Q: Which surface does this 65-residue minibinder cover on its target, a DUF3319 domain-containing protein from Thaumasiovibrio?

Target: MRQRVFHRGVTIDNPTGEPGHWQAKVQGHDVKGELDAIKKSIDWSTEMRTFISPEQVANHNASLGKKEKPQTKTDTHLGFKIINDTGKDNEWYLIVKGQLLKGSLPAVKAFLDKNIDKIKA

Starting binder: SRREKLAKEGLRVLKKIKKEDPEIGEKLYRRFVKMFNEYDDNEMLSLAVHHMKKTYKEIIKRKSQ

Backbone model:
């Protein structure tokens, strides 16, 4: 049975309904494969402004071993997204000015409060 | 966590890129941080780190010619 998915303005079509028979056009390239890999190829082209094939995505991801779905908490402070994907109180982190900052949520927020003028300068 | 380790590795590679080509380095830094903040997908972040390592190698190769 024919299936269609829209992802970030790109039509991803499956004429047969079989796994791996998904097809799309990404940055002018005709691609086919698994739906997830095509979605990642589209996301990549959007964010990195370059083409990667779904096959290249799948090959890279296979080399990573088992897939993991993190339990992620986030908090926003002064426009910065602070991430905790371990659940440990001291493991809130973000990237600021090319550095990774890590600590408790209050400590990270206090750092941002004290340094916001330098960060935004 | 694996995401934190990927972020550290990406930042390390970006420092190398910025030394060799500040314009490419700053552009890739902005894209990497945007991806880190807007996607919770470790596979995409890992792919970005891989891409930046390849980019660094190409820059060094070009300068050695």
């Amino acid at each position: 049975m024919r299936q269609r998915v829209f992802h970030r303005g790109v039509t991803i079509d499956n004429p047969t309904g079989e796994p791996g028979h998904w097809q799309a056009k990404v940055q002018g390239h005709d691609v086919k494969g698994e739906l997830d890999a095509i979605k990642k190829s589209i996301d990549w082209s959007t964010e990195m402004r370059t083409f990667i094939s779904p096959e290249q995505v799948a090959n890279h991801n296979a080399s990573l071993g088992k897939k993991e779905k993190p339990q992620t908490k986030t908090d926003t402070h002064l426009g910065f997204k602070i991430i905790n994907d371990t659940g440990k109180d001291n493991e809130w982190y973000l990237i600021v000015k090319g550095q990774l900052l890590k600590g408790s949520l209050p400590a990270v927020k206090a750092f941002l409060d004290k340094n916001i003028d330098k960060i935004k300068a | 966590s694996r995401r934190e380790k990927l972020a550290k590795e990406g930042l390390r590679v970006l420092k190398k890129i910025k030394k060799e080509d500040p314009e490419i380095g700053e552009k890739l830094y902005r894209r990497f941080v945007k991806m880190f903040n807007e996607y919770d997908d470790n596979e995409m972040l890992s792919l970005a780190v891989h891409h930046m390592k390849k980019t660094y190698k190409e820059i060094i190769k070009r300068k050695s010619q």

A: It covers a helical patch around target Trp44, Glu47 and Met48, and strands around target Tyr93 and Ile95. All structures and binding effects here are computed, not measured.

Q: What does the binder replacement M44K do?

A: Met44 rests against target Lys40, Asp43 and Trp44. Computed binding goes down. Lysine keeps Trp44 and pairs with target Glu47, apparently too little to repay the lost packing.

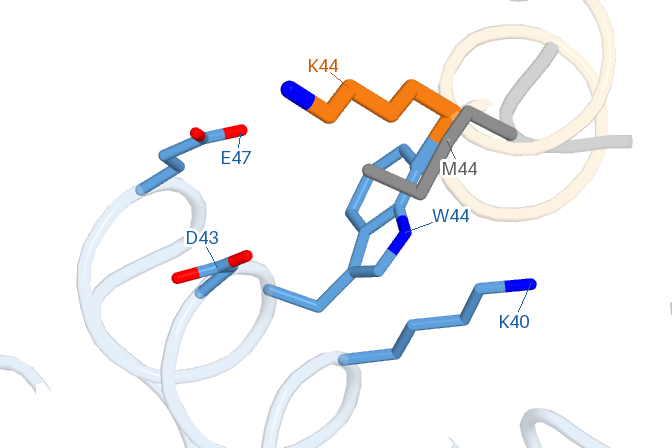
M44K near target Trp44 and Glu47, with the old side chain gray, the new orange and target residues blue. These views use one predicted model apiece and draw its polar contacts as dashes; only those that persist from model to model count as bonds in the text.

Q: And L47K?

A: Leu47 touches target Trp44, Val57 and His60. Predicted binding holds level, so the start remains the incumbent, our running best. The binder shifts and lysine reaches target Thr50, Ile52 and the Phe51 backbone, perhaps an even trade.

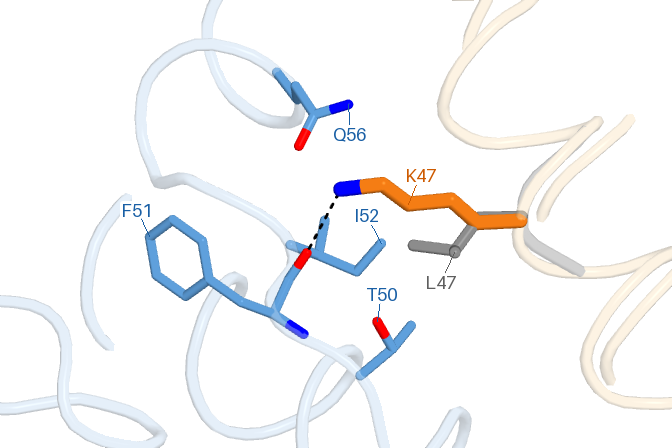
L47K near target Thr50, Phe51 and Ile52, with the old binder overlaid on the new pose.

Q: What about F36L, N42A and L47E together?

A: Phe36 contacts target Ile83, Tyr93 and Ile95, Asn42 grazes target Glu68, and Leu47 sits as before. The predicted effect is neutral, and none is kept. Leu36 retains all three partners, Ala42 has none, and Glu47 hydrogen-bonds to target His60, possibly offsetting salt bridges lost at target Lys40.

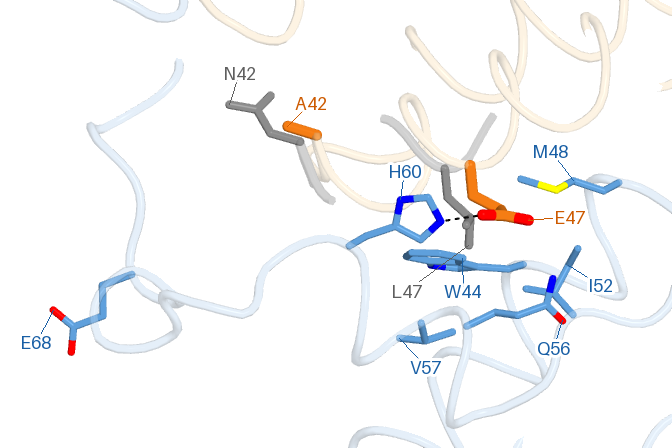
L47E and N42A with target Trp44, His60 and Glu68.

Q: How does D40Y fare?

A: Asp40, in a binder loop, has no lasting contact. This is a far poorer predicted binder. Tyrosine bonds to target Arg8 and Glu47 while binder Tyr39 loses Arg8, suggesting that the neighbours compete.

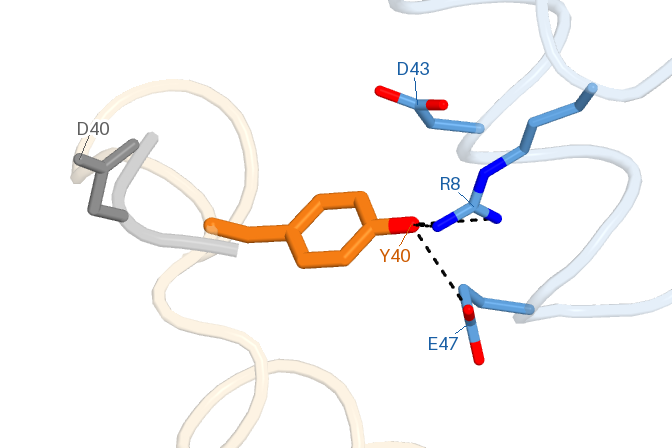
D40Y beside target Arg8, Asp43 and Glu47.

Q: What happens with E43V?

A: Glu43, in the binder's third helix, forms salt bridges with target Lys40 and Lys67 and a hydrogen bond with Asn61. Computed binding goes up, making this the incumbent. Valine lies against Lys40 and Asn61. Exposed salt bridges often gain little over contact with water, which may explain why compact packing suffices.

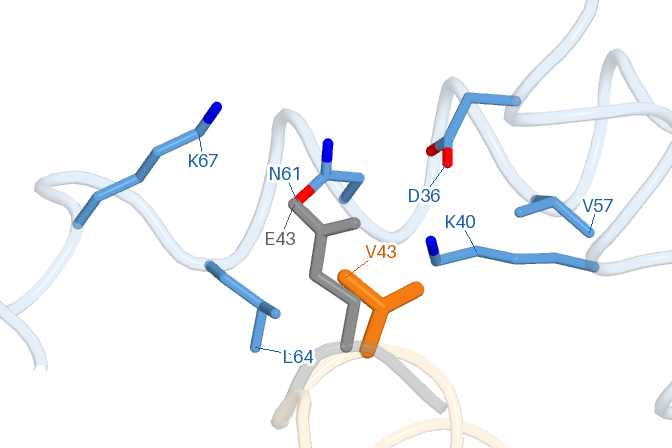
E43V among target Lys40, Asn61 and Lys67.

Q: Suppose the next step adds M44W and A48M?

A: Binder Met44 and Ala48 both touch target Trp44. The pair underperforms in silico. The new tryptophan keeps the old partners and adds target Glu47, while the new methionine meets target Met48 instead of Trp44. Either may be too bulky.

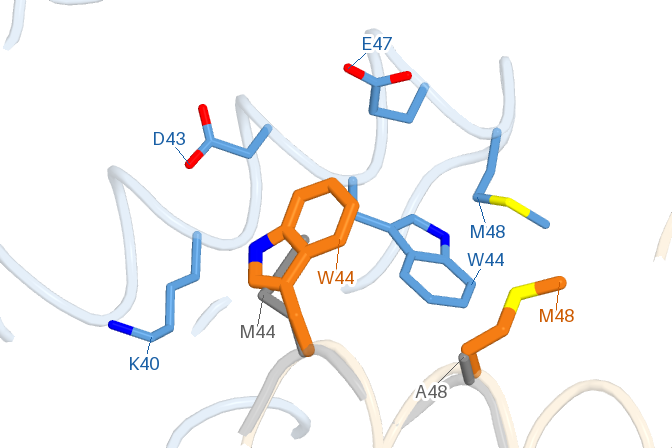
M44W and A48M against target Trp44, Glu47 and Met48.

Q: And E4V with S46V?

A: Glu4 pairs with target Lys102, and Ser46 hydrogen-bonds to target His60. The predicted effect is negative. Both valines still pack, but neither can make those polar links, a likely cost.

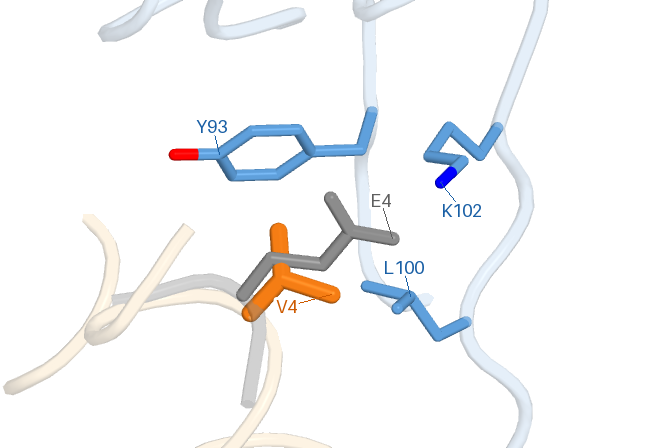
E4V near target Tyr93, Leu100 and Lys102.

Q: What do the charge reversals R31E and K34E do?

A: In the second helix, Arg31 bonds to the backbone of target Met48, and Lys34 pairs with target Glu47. Computed binding goes down. Both links vanish, and binder Glu34 probably repels Glu47.

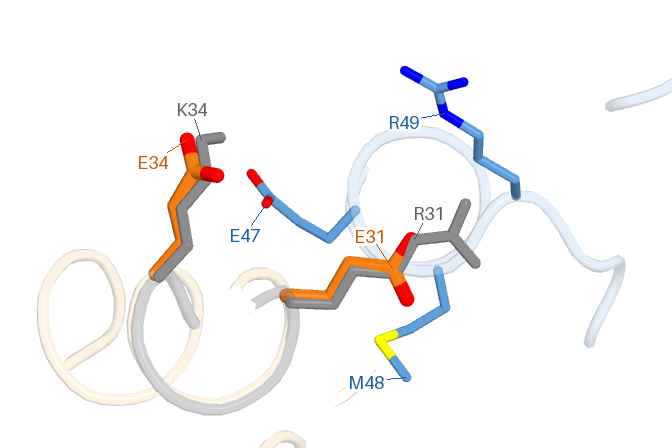
R31E and K34E facing target Glu47, Met48 and Arg49.

Q: How about L11Q, F36Y and L47Y?

A: Leu11 and Phe36 cover the strands around target Ile95, while Leu47 meets the patch around target Trp44. The predicted effect is strongly negative. No reliable arrangement emerges, so contacts cannot explain it, though adding polar groups to greasy surfaces may contribute.

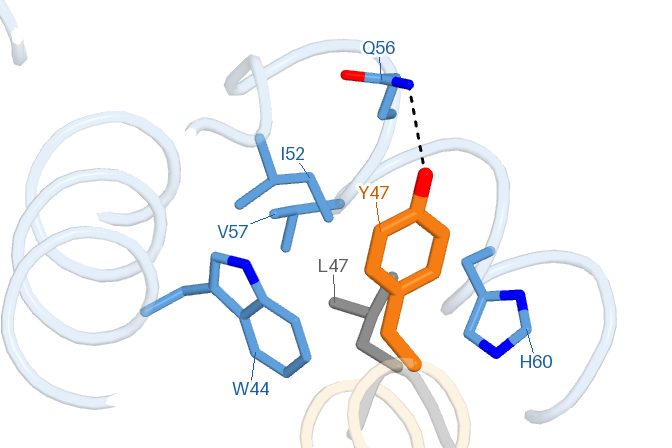
L47Y with target Trp44, Ile52 and His60.

Q: What follows from S1F and M44R?

A: Ser1 bonds to target Asp85, and Met44 spans target Lys40, Asp43 and Trp44. Computed binding goes down sharply. Phe1 holds Asp85 through its backbone, and Arg44 pairs with Asp43 but leaves Lys40. Charge may again suit position 44 poorly, though neither replacement is isolated.

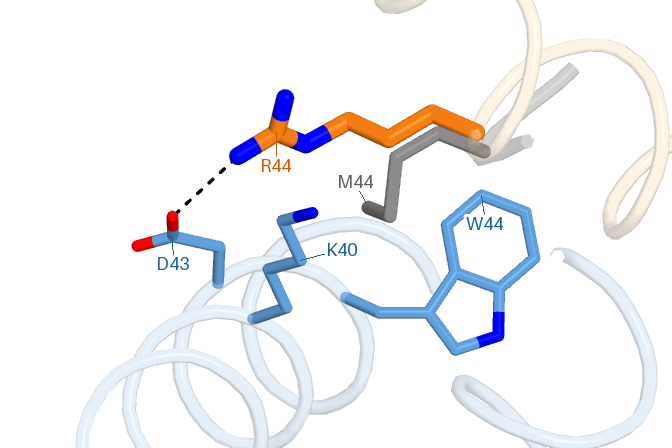
M44R beside target Lys40, Asp43 and Trp44.

Q: And M44E with H51M?

A: Met44 sits as before, and His51 touches target Trp44 and Met48. This greatly underperforms in silico. The binder shifts, Glu44 retains only a salt bridge to target Lys40, and Met51 trades Met48 for target Ile52. Lost packing is a plausible cause.

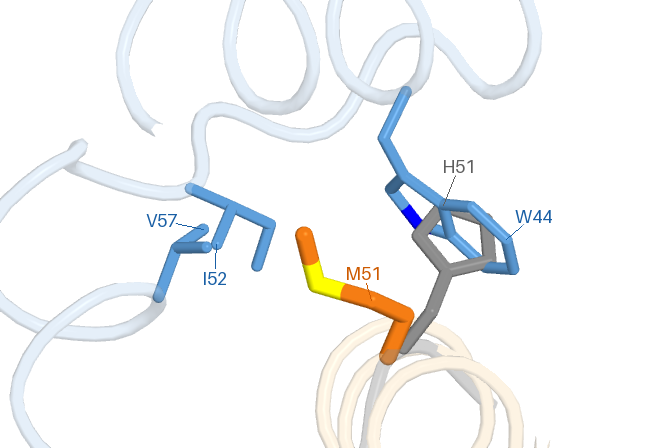
H51M near target Trp44 and Ile52, with the old binder overlaid on the new pose.

Q: Does R2N matter?

A: Arg2 bonds to the backbone of target Leu64. Predicted binding is essentially unchanged, and the incumbent stays. Asparagine finds no regular partner, so that bond seems dispensable.

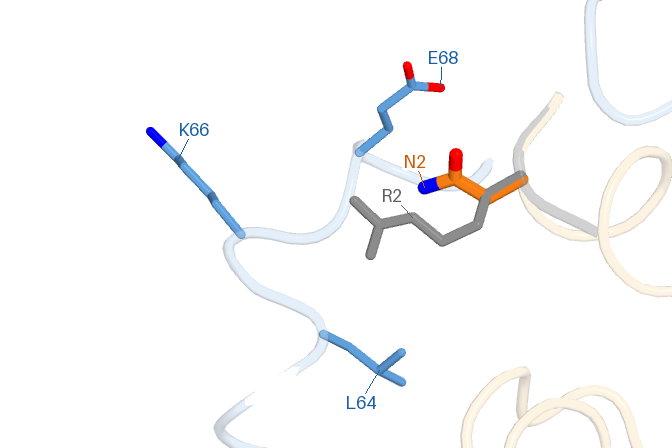
R2N with target Leu64, Lys66 and Glu68.

Q: What about M35S?

A: Met35 lies across target Trp44, Glu47 and Met48. The result is a much poorer predicted binder. Small, polar serine holds none of them, presumably leaving a hydrophobic patch uncovered.

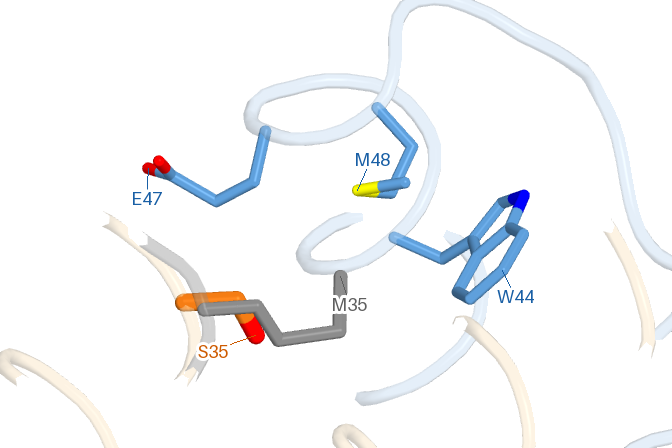
M35S opposite target Trp44, Glu47 and Met48.

Q: How does a step with N42D and H51Y turn out?

A: Asn42 skims target Leu64 and Glu68, and His51 contacts target Trp44 and Met48. It outperforms in silico, so both replacements join E43V in the incumbent. Asp42 remains peripheral, while Tyr51 keeps both partners and adds target Thr50. The larger ring may help, but its share is not separable.

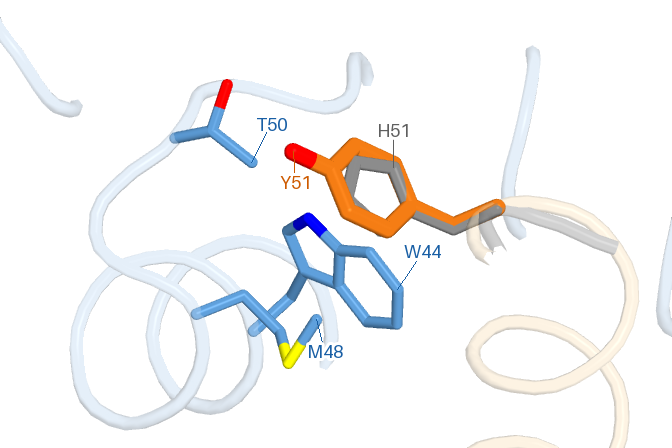
H51Y against target Trp44, Met48 and Thr50.

Q: And E4R, Y39D and M44F?

A: Glu4 pairs with target Lys102, Tyr39 bonds to target Arg8 and Glu47, and Met44 touches target Asp43 and Trp44. Computed binding goes far down. Arg4 puts like charge beside Lys102, Asp39 loses both bonds, and Phe44 leaves Trp44. Any could contribute.

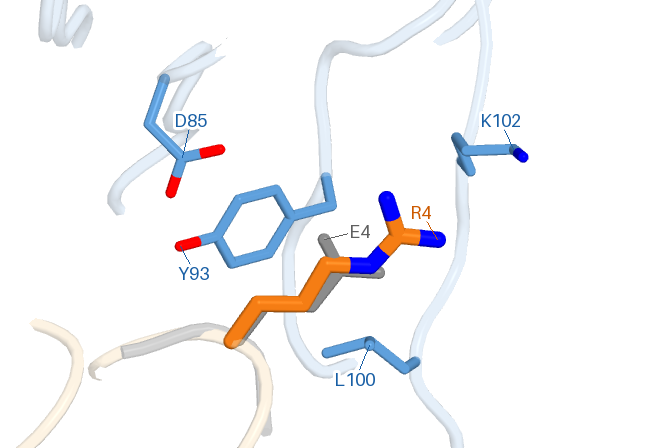
E4R near target Tyr93, Leu100 and Lys102.

Q: What if S1Q and L47F accompany the reversion V43E?

A: Ser1 bonds to target Asp85, Val43 meets target Lys40 and Asn61, and Leu47 touches target Trp44, Ile52 and His60. The predicted effect is heavily negative. Gln1 loses the bond, Glu43 pairs with Lys40, and Phe47 keeps leucine's partners. Undoing the earlier gain probably explains some of it.

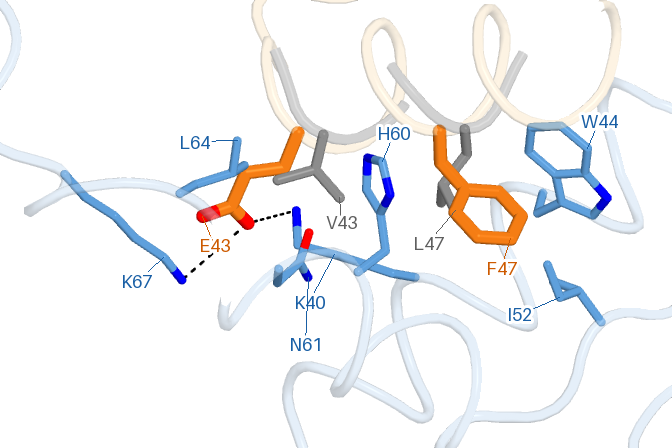
V43E and L47F among target Lys40, Trp44, His60 and Asn61.

Q: What comes of F32Y with K34D?

A: Phe32 rests on target Ile95, and Lys34 pairs with target Glu47. This is a far poorer predicted binder. Both new residues hardly reach those partners, so lost packing and lost charge pairing may both count.

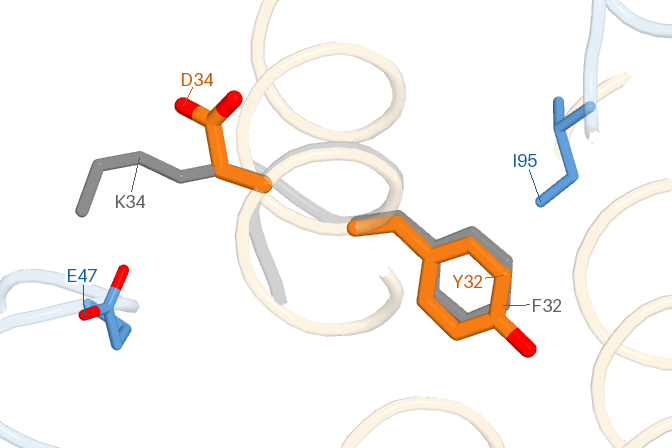
K34D and F32Y with target Glu47 and Ile95.

Q: How about V33Q, M35I and H50I?

A: Val33 touches target Ile95, Met35 covers target Trp44, Glu47 and Met48, and His50 meets target His60. The predicted effect is positive, and all three enter the incumbent. Gln33 hydrogen-bonds to the Ile95 backbone, Ile35 keeps Glu47 and Met48, and Ile50 only brushes His60. The new bond may help, while isoleucine seemingly preserves cover that serine cannot.

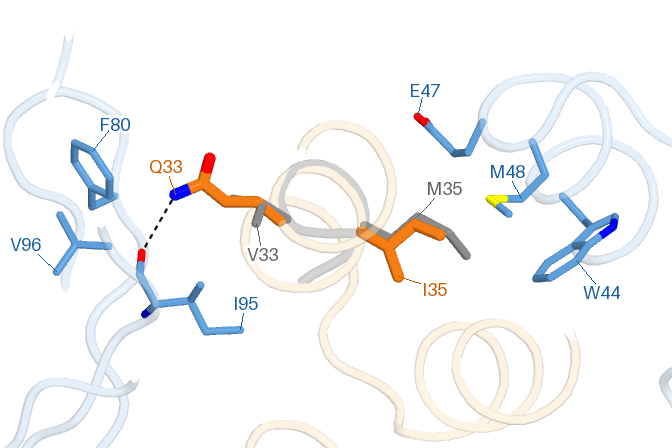
M35I and V33Q near target Glu47, Met48 and Ile95.

Q: And F36L with A48G?

A: Phe36 contacts target Ile83, Tyr93, Leu94 and Ile95, and Ala48 touches target Trp44. The pair underperforms in silico. Leucine loses Tyr93 and Leu94, and glycine scarcely reaches Trp44. Since F36L also appears in a neutral step, helix-loosening glycine is a suspect, though the backgrounds differ.

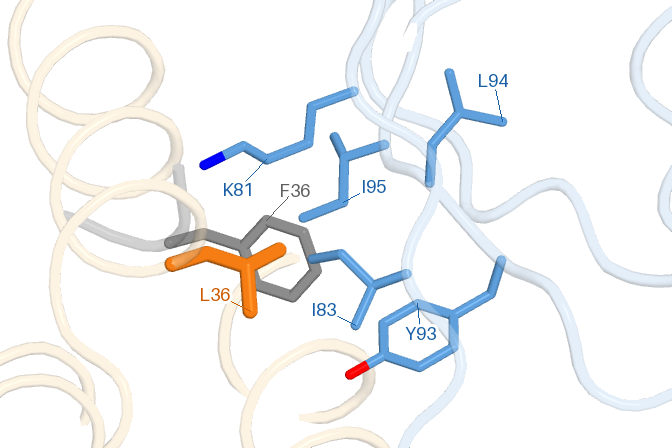
F36L against target Ile83, Tyr93, Leu94 and Ile95.

Q: Which design is best overall?

A: The one carrying V33Q, M35I, N42D, E43V, H50I and H51Y. It is a far better predicted binder than the start, with a confidently modelled interface.

Final binder: SRREKLAKEGLRVLKKIKKEDPEIGEKLYRRFQKIFNEYDDDVMLSLAVIYMKKTYKEIIKRKSQ

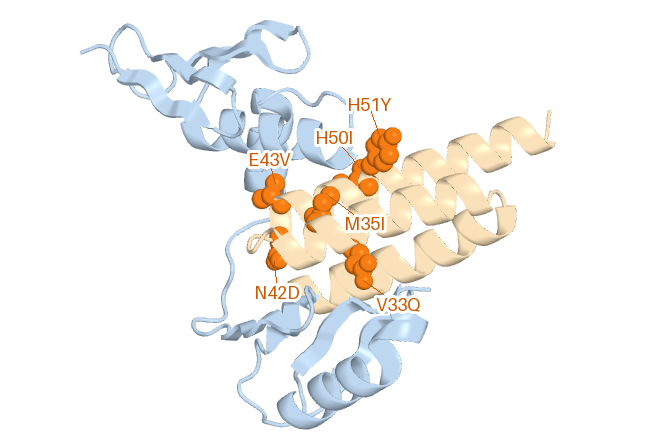
The final complex, with the target pale blue, the binder pale orange and changed side chains as orange spheres.

Q: So what does this target want from a binder?

A: The predictions favor hydrophobic cover on both patches. Around target Trp44 and Met48, that means methionine or isoleucine at binder position 35, alongside Met44, Ala48 and Tyr51, with valine nearby at 43. Position 47 is more tolerant of charge. On the strands around target Ile95, the favored design uses binder Leu11, Phe32 and Phe36, plus a hydrogen bond from Gln33 to the target backbone.

Among polar contacts, they favor keeping binder Glu4 with target Lys102, binder Lys34 with target Glu47, and binder Tyr39 with target Arg8 and Glu47. They disfavor serine at binder position 35, tyrosine at 40, acids at 34, and charged or aromatic residues at 44. Many of these preferences come from combined replacements, so the clearest evidence concerns positions 35, 40, 43 and 44.